Engineer: What is the target?

Analyst: A fimbrial protein from Pseudomonas. The site is mainly an extended strand, with a loop and the end of the chain nearby. Every structure and outcome here is a computed prediction, with nothing measured in an assay.

Engineer: The target sequence is MTRMRRFLLATLLTCAGSVQAVEPKVVTIKGVVYAAIPCVINDNKPITAAFGDVLIAAIDGHYKTITLNYTLDCARSASRELQMQVRGNSAGFDPASLQVQGFDNLGIALTKDGTPLAINTWSDFDTDKQPLLQAVLVKSNAGEVKAGSFSAGATLMVDYR

The starting minibinder is MRVVIGYEDEELGYDDELEIEYDEDEIPYGPDEFEVELEISEKAADRLVRKIQEYFAERGLAARVLVEDEDGNEKEYPPLKNALRNR

Backbone model:
Amino acid sequence: MTRMRRFLLATLLTCAGSVQAVEPKVVTIKGVVYAAIPCVINDNKPITAAFGDVLIAAIDGHYKTITLNYTLDCARSASRELQMQVRGNSAGFDPASLQVQGFDNLGIALTKDGTPLAINTWSDFDTDKQPLLQAVLVKSNAGEVKAGSFSAGATLMVDYR
Amino acid sequence: MRVVIGYEDEELGYDDELEIEYDEDEIPYGPDEFEVELEISEKAADRLVRKIQEYFAERGLAARVLVEDEDGNEKEYPPLKNALRNR
């Protein structure tokens, strides 16, 4: 059974009174295909880092700065122009710093190639230059930082610009 | 790789073939495009585009698609979110 409403035009136009069955048209379908994830981050393994034993009184935003050791494999990237961010819970006293779990007055500040990297903020980089990521403890002056073991978690994200 | 995607149209059904070659050592930038011209209804085109995007998403690829008809009307289909979740 073909499109009899069109072919019945020889009888009359009544059924076609502008309410349409959707007719085929010639269309051009164009697509751009690229890798959905530009890089493999750290071989899909957690990036871990440790400050070691920390003197609370010495925490000043520079003391015991550590380098985050990680790899990026961007061989599949469709573009050199990428961006990264570190997503996590912000410290209440410093929204650019990562909250340390269970410590209201302790946070972790990040730098990318020596420049402050606010968490939850995209920052540009190129595939041929893996950024140097460093972390350092920061503290609020509004109260004491308790002694004890501490940890923090965050997610490193990489995307196209 | 060779992609064969079939779809149903109210006037006819046929298989159309999209052949995509993918080489990780020569990941294309910008020019990795495809273009096909076919006679298809609007509803069938929507379904075909989704099948195309799902095919690539299952393989870790994102596909941004544009459909342009003979009257110059355009409809854009951004990549599926699933293709973007594998970060």
């Amino acid at each position: 059974m073909t499109r009899m409403r069109r072919f019945l035009l020889a009888t009359l136009l009544t059924c076609a009174g502008s309410v349409q069955a959707v007719e085929p048209k010639v269309v051009t379908i164009k697509g751009v295909v690229y890798a959905a994830i530009p890089c493999v981050i750290n071989d899909n393994k957690p990036i871990t880092a440790a400050f070691g034993d920390v003197l609370i009184a010495a925490i000043d935003g520079h003391y015991k700065t550590i380098t985050l050791n990680y790899t990026l494999d961007c061989a599949r990237s469709a573009s050199r122009e990428l961006q990264m961010q570190v997503r996590g819970n912000s410290a209440g006293f410093d929204p650019a710093s990562l909250q340390v779990q269970g410590f209201d007055n302790l946070g972790i500040a990040l730098t990318k190639d020596g420049t402050p990297l606010a968490i939850n903020t995209w920052s540009d980089f190129d595939t041929d230059k893996q950024p140097l990521l460093q972390a350092v403890l920061v503290k609020s002056n509004a109260g004491e930082v308790k002694a004890g073991s501490f940890s923090a978690g965050a997610t490193l994200m990489v995307d196209y610009r | 790789m060779r992609v064969v995607i079939g779809y149903e149209d109210e006037e006819l059904g046929y298989d159309d073939e999209l052949e995509i070659e993918y080489d990780e050592d020569e990941i294309p930038y910008g020019p990795d495009e495809f273009e096909v011209e076919l006679e298809i209804s609007e509803k069938a085109a929507d379904r075909l585009v989704r099948k195309i995007q799902e095919y690539f998403a299952e393989r870790g690829l994102a596909a941004r698609v544009l459909v342009e008809d003979e009257d110059g009307n355009e409809k854009e289909y951004p990549p599926l979110k699933n293709a973007l979740r594998n970060r």

How do they meet?

Analyst: The binder's third and fourth strands flank the target strand running from K25 to A35, pairing with it through backbone hydrogen bonds. The binder's first helix touches target R76.

Engineer: Does D to L at position 32, in the third strand, make this a better binder?

Analyst: No, it's predicted to be no different. Leucine keeps the backbone bond to target V33 and touches target T2. The pose shifts and the binder picks up other contacts near the target's N terminus, to no net benefit.

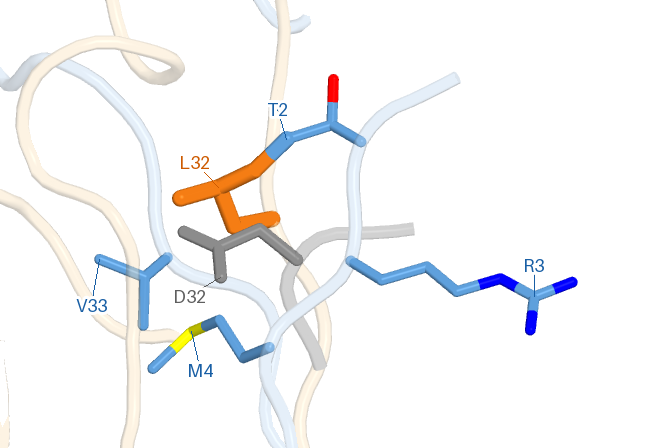
D to L at position 32, with target T2, R3, M4 and V33; close-ups show the old side chain in gray, the new in orange and target residues in blue. Dashes in these pictures mark polar contacts in a single prediction; the text follows the consensus of the predictions, so the two can differ.

Engineer: How's binding affected by A to N at position 62, in the fourth strand?

Analyst: Positively, in the prediction. Like alanine, asparagine bonds to the backbone of target Y34 and rests against Y34 and A36. The gain may come from a shift in pose, which brings binder Y29 against target A75 and binder R85 into a salt bridge with target D159. This becomes the working design.

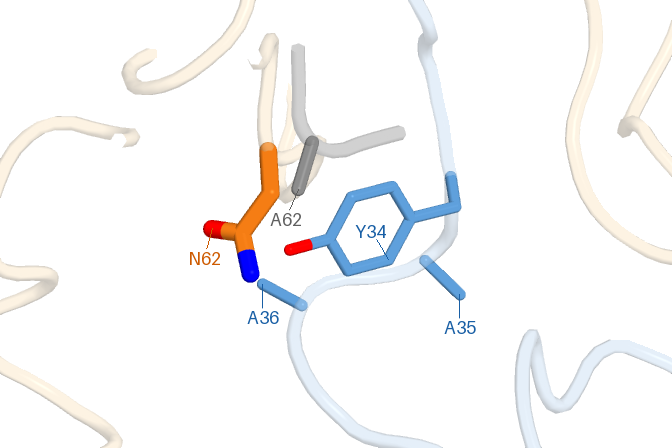
A to N at position 62, beside target Y34, A35 and A36.

Engineer: What would you expect R to Q at position 85, in the tail, to do to binding strength?

Analyst: Probably nothing. Arginine has that salt bridge and a hydrogen bond to the backbone of target A36, while glutamine makes no lasting contact. Those links seem dispensable, so they are unlikely to explain the previous gain.

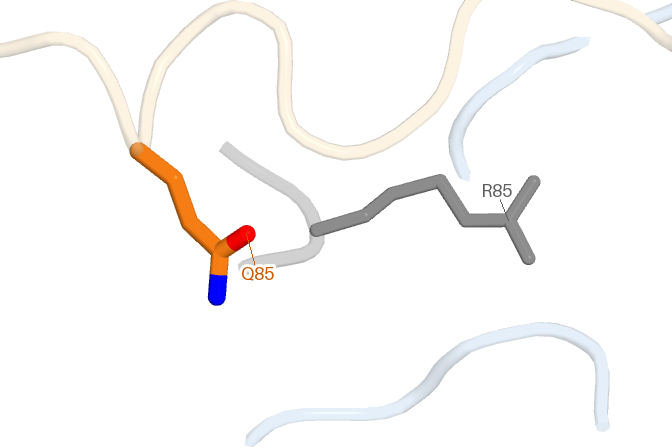
R to Q at position 85, with no target residue near enough to draw.

Engineer: Is Y to W at position 29, with I to A at position 40, an improvement over the working design?

Analyst: No, it's predicted to be on par. In the first helix, tyrosine lies against target A75 and R76, whereas tryptophan only grazes A75. In the third strand, alanine keeps the backbone bond to target K25 but loses isoleucine's contact with V27. The pose shifts and binder L38 meets V27, perhaps compensating.

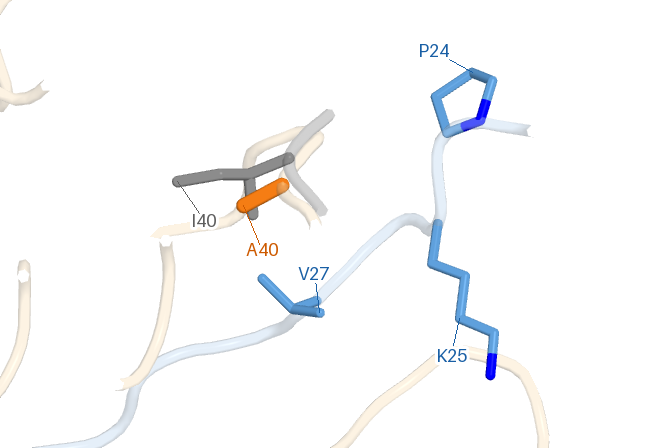
I to A at position 40, near target P24, K25 and V27.

Engineer: Does G to S at position 30, in a loop, make it bind better?

Analyst: No, the modelled binding is about the same. Glycine only brushes target V33 and the A75 to S77 loop, and serine holds no contact. The pose moves, bringing binder P31 against target Y34.

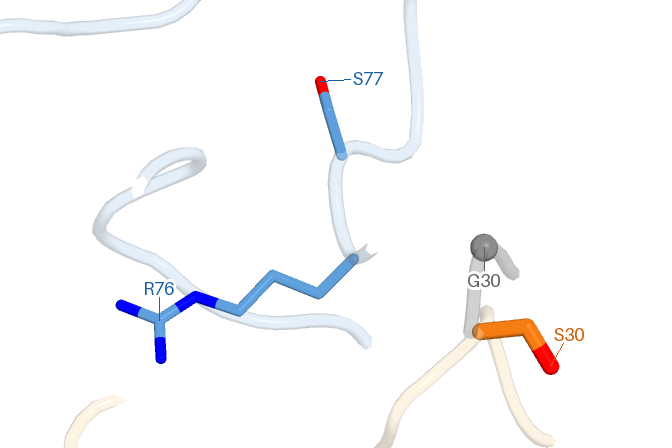
G to S at position 30, near target R76 and S77.

Engineer: How's binding affected by I to D at position 27, in the first helix?

Analyst: It isn't, really, as predicted. Isoleucine leans on target R76. Aspartate could in principle pair with that arginine, but forms no stable contact. The isoleucine seems to contribute little in this pose.

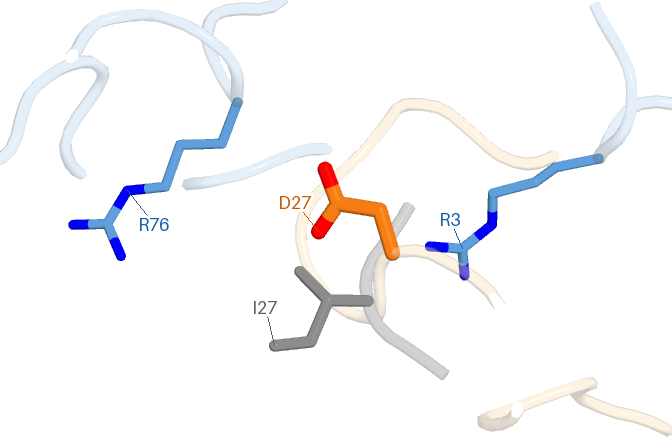
I to D at position 27, with target R3 and R76.

Engineer: What should V to I at position 36, in the third strand, do to binding strength?

Analyst: Probably nothing. Both residues bond to the backbone of target I29. Despite being larger, isoleucine loses valine's packing against I29 as the pose shifts, so the added bulk brings no evident benefit.

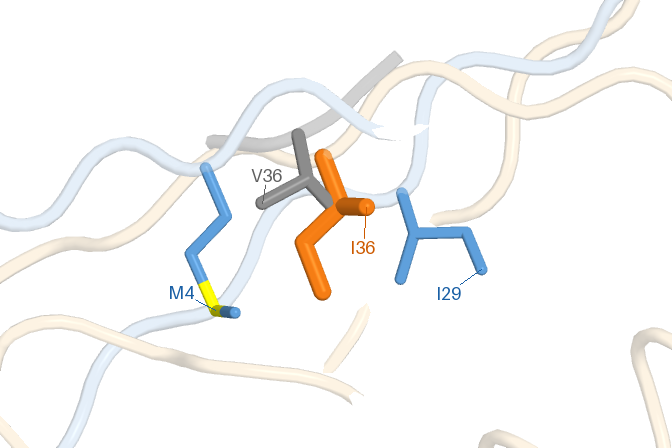
V to I at position 36, with target M4 and I29.

Engineer: Is E to M at position 37, next along that strand, an improvement?

Analyst: No, it comes out level in the prediction. Both side chains rest on target V26, and making that contact more hydrophobic earns nothing. The working design still carries only N62.

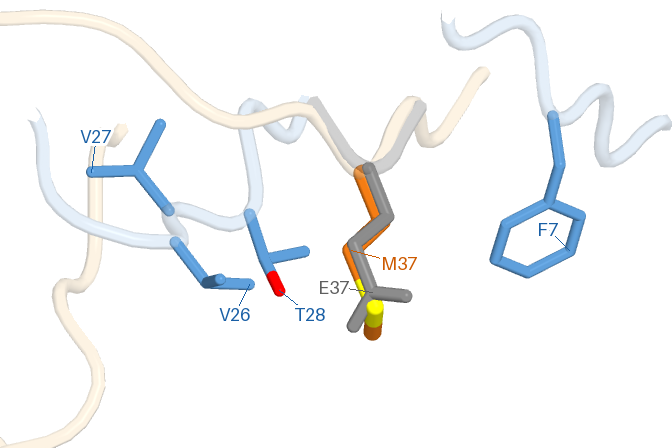
E to M at position 37, with target F7, V26, V27 and T28.

Engineer: Does L to Q at position 38, also in the third strand, make a better binder?

Analyst: Yes, it's predicted to. Glutamine keeps the backbone bond to target V27 but gives up leucine's packing on I29. Elsewhere, binder I27 settles against target V33, while binder Y29 leaves target A75 and binder E70 loses its backbone bond to target V26. The contacts don't clearly explain the gain. Q38 joins the working design.

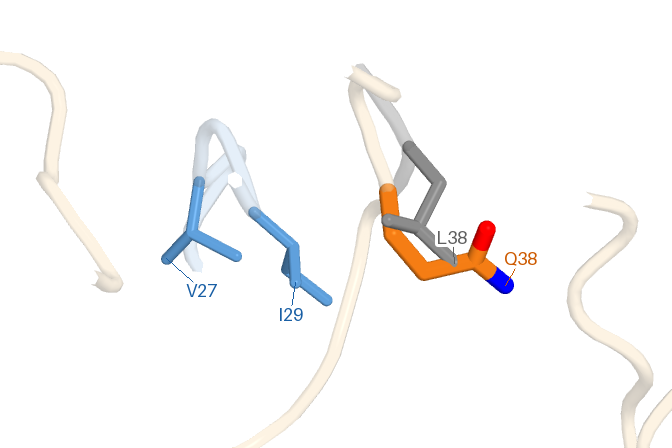
L to Q at position 38, beside target V27 and I29.

Engineer: How's binding affected by L to E at position 12, together with N to Y at position 62?

Analyst: Negatively, by the prediction. Leucine, in a loop, sits against target P24, whereas glutamate only skims A21. Tyrosine keeps asparagine's contacts and also reaches target Y160. Losing a nonpolar contact could hurt, as could the ring's bulk, but the swaps can't be judged separately. Neither is kept.

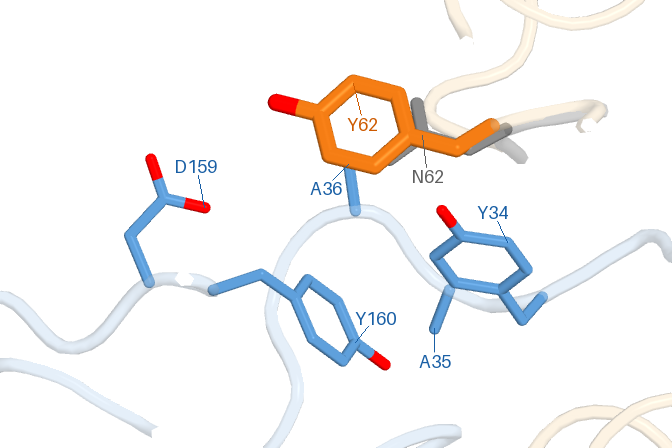
N to Y at position 62, with target Y34, A35, A36, D159 and Y160.

Engineer: What would you expect from D to V at position 32 with E to T at position 33?

Analyst: Probably stronger binding. Valine keeps the backbone bond to target V33, and threonine, like glutamate, hardly meets target G31 and V32. Binder G30 gains a backbone bond to target A75, and binder E11 touches target V22. Both new residues are beta-branched and may steady the strand, though neither can take the credit alone here. Both enter the working design.

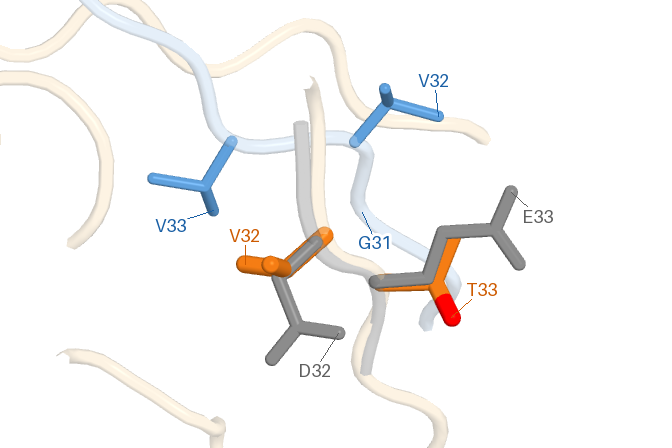
D to V at position 32 and E to T at position 33, with target G31, V32 and V33.

Engineer: Is I to R at position 27 an improvement over the working design?

Analyst: No, it's a large predicted step backward. Isoleucine now lies against target V33, and arginine finds no steady partner. Binder P28 also loses its backbone bond to target R76, binder P31 leaves target Y34, and binder D69 loses its salt bridge to target K25. Aspartate was tolerated before I27 rested on V33, so the newer nonpolar contact may matter, or a positive charge may be unwelcome near R76.

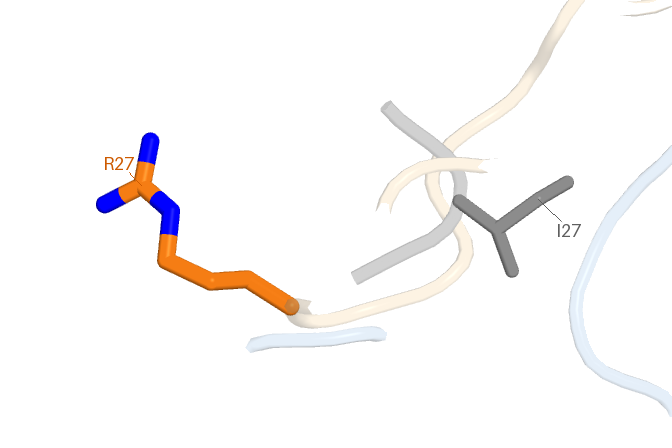
I to R at position 27, with no target residue close enough to show.

Engineer: Does T to E at position 33, restoring the original residue, make it bind better?

Analyst: No, the computed binding is much the same. Either residue just grazes target G31 and V32. Binder G30 loses its bond to target A75, while binder L18 meets target I29. This suggests that valine at 32 supplies most of the pair's gain. Since leucine there made no difference earlier, strand preference is a likelier reason than simply removing a charge. T33 stays.

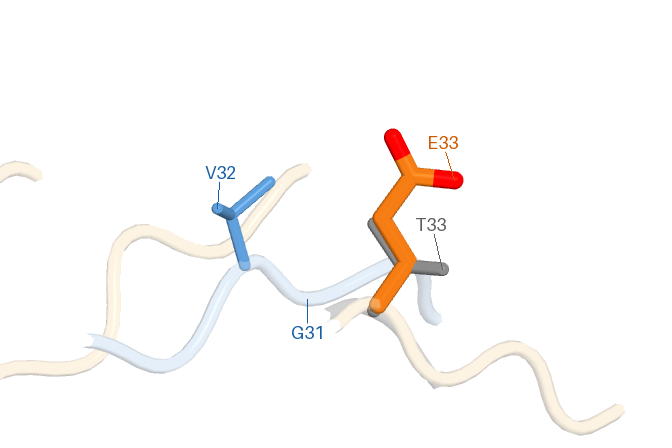
T to E at position 33, near target G31 and V32.

Engineer: How's binding affected by F to I at position 34, in the third strand?

Analyst: Negatively, in the model. Phenylalanine covers target G31 and reaches V33. Isoleucine keeps the backbone bond and contact with G31 but falls short of V33. Glycine has no side chain, so a broad ring plausibly fills the space above it better. F34 stays.

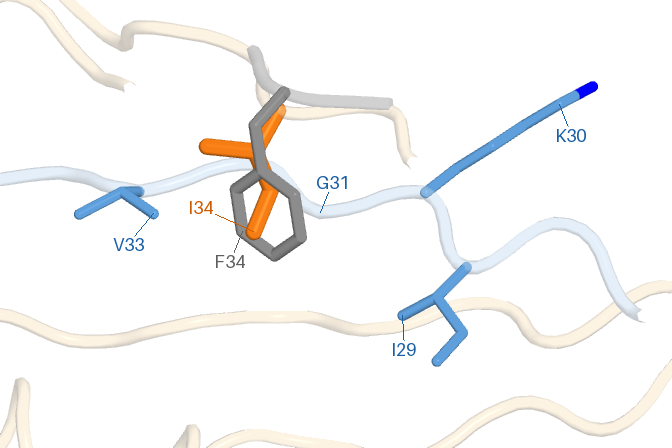
F to I at position 34, with target I29, K30, G31 and V33.

Engineer: What would Q to N at position 38 do to binding strength, if anything?

Analyst: Probably nothing. The shorter amide keeps the backbone bond to target V27, so side-chain length seems unimportant between these two.

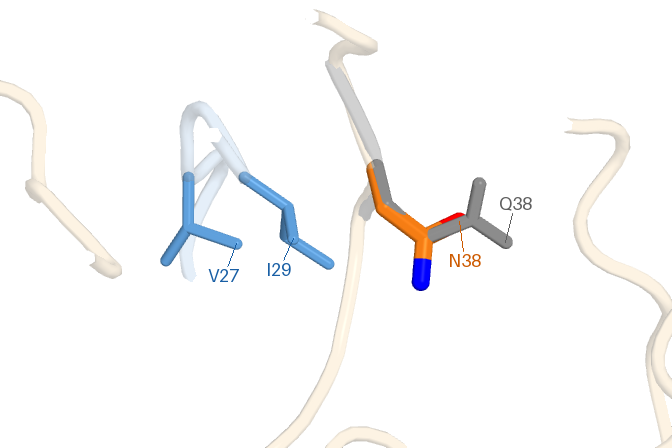
Q to N at position 38, beside target V27 and I29.

Engineer: Which design is best overall?

Analyst: The one carrying V32, T33, Q38 and N62. It is predicted to bind far better than the start, with a confidently modelled interface. Its sequence is MRVVIGYEDEELGYDDELEIEYDEDEIPYGPVTFEVEQEISEKAADRLVRKIQEYFAERGLNARVLVEDEDGNEKEYPPLKNALRNR

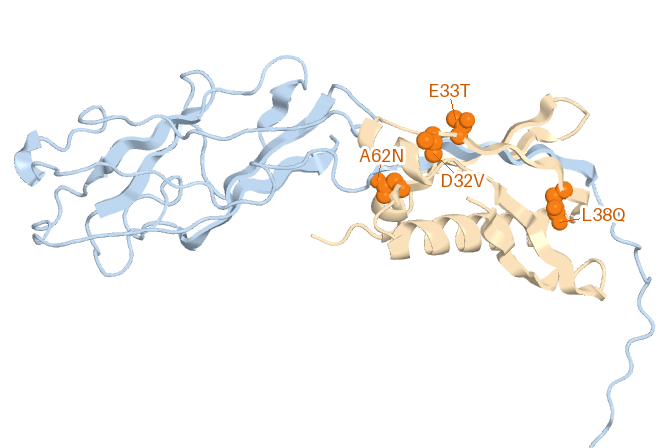
The final complex, with the target pale blue, the binder pale orange and the side chains changed from the start as orange spheres.

Engineer: So what does this target want from a binder?

Analyst: The predictions favor backbone pairing along both edges of its exposed strand: binder positions 32, 34, 36, 38 and 40 on one side, and 62, 64, 66 and 68 on the other. Binder F34, I27, F56 and L61 gather around target V33, while binder E68, D69 and R87 form salt bridges with target K30, K25 and D159.

They favor an aromatic ring at 34, isoleucine at 27, valine at 32, an amide at 38 and asparagine at 62. Positions 33, 37 and 85 look tolerant, and extra hydrophobic bulk at 32 or 36 offers no predicted gain. They argue against arginine at 27, isoleucine at 34, and combining glutamate at 12 with tyrosine at 62.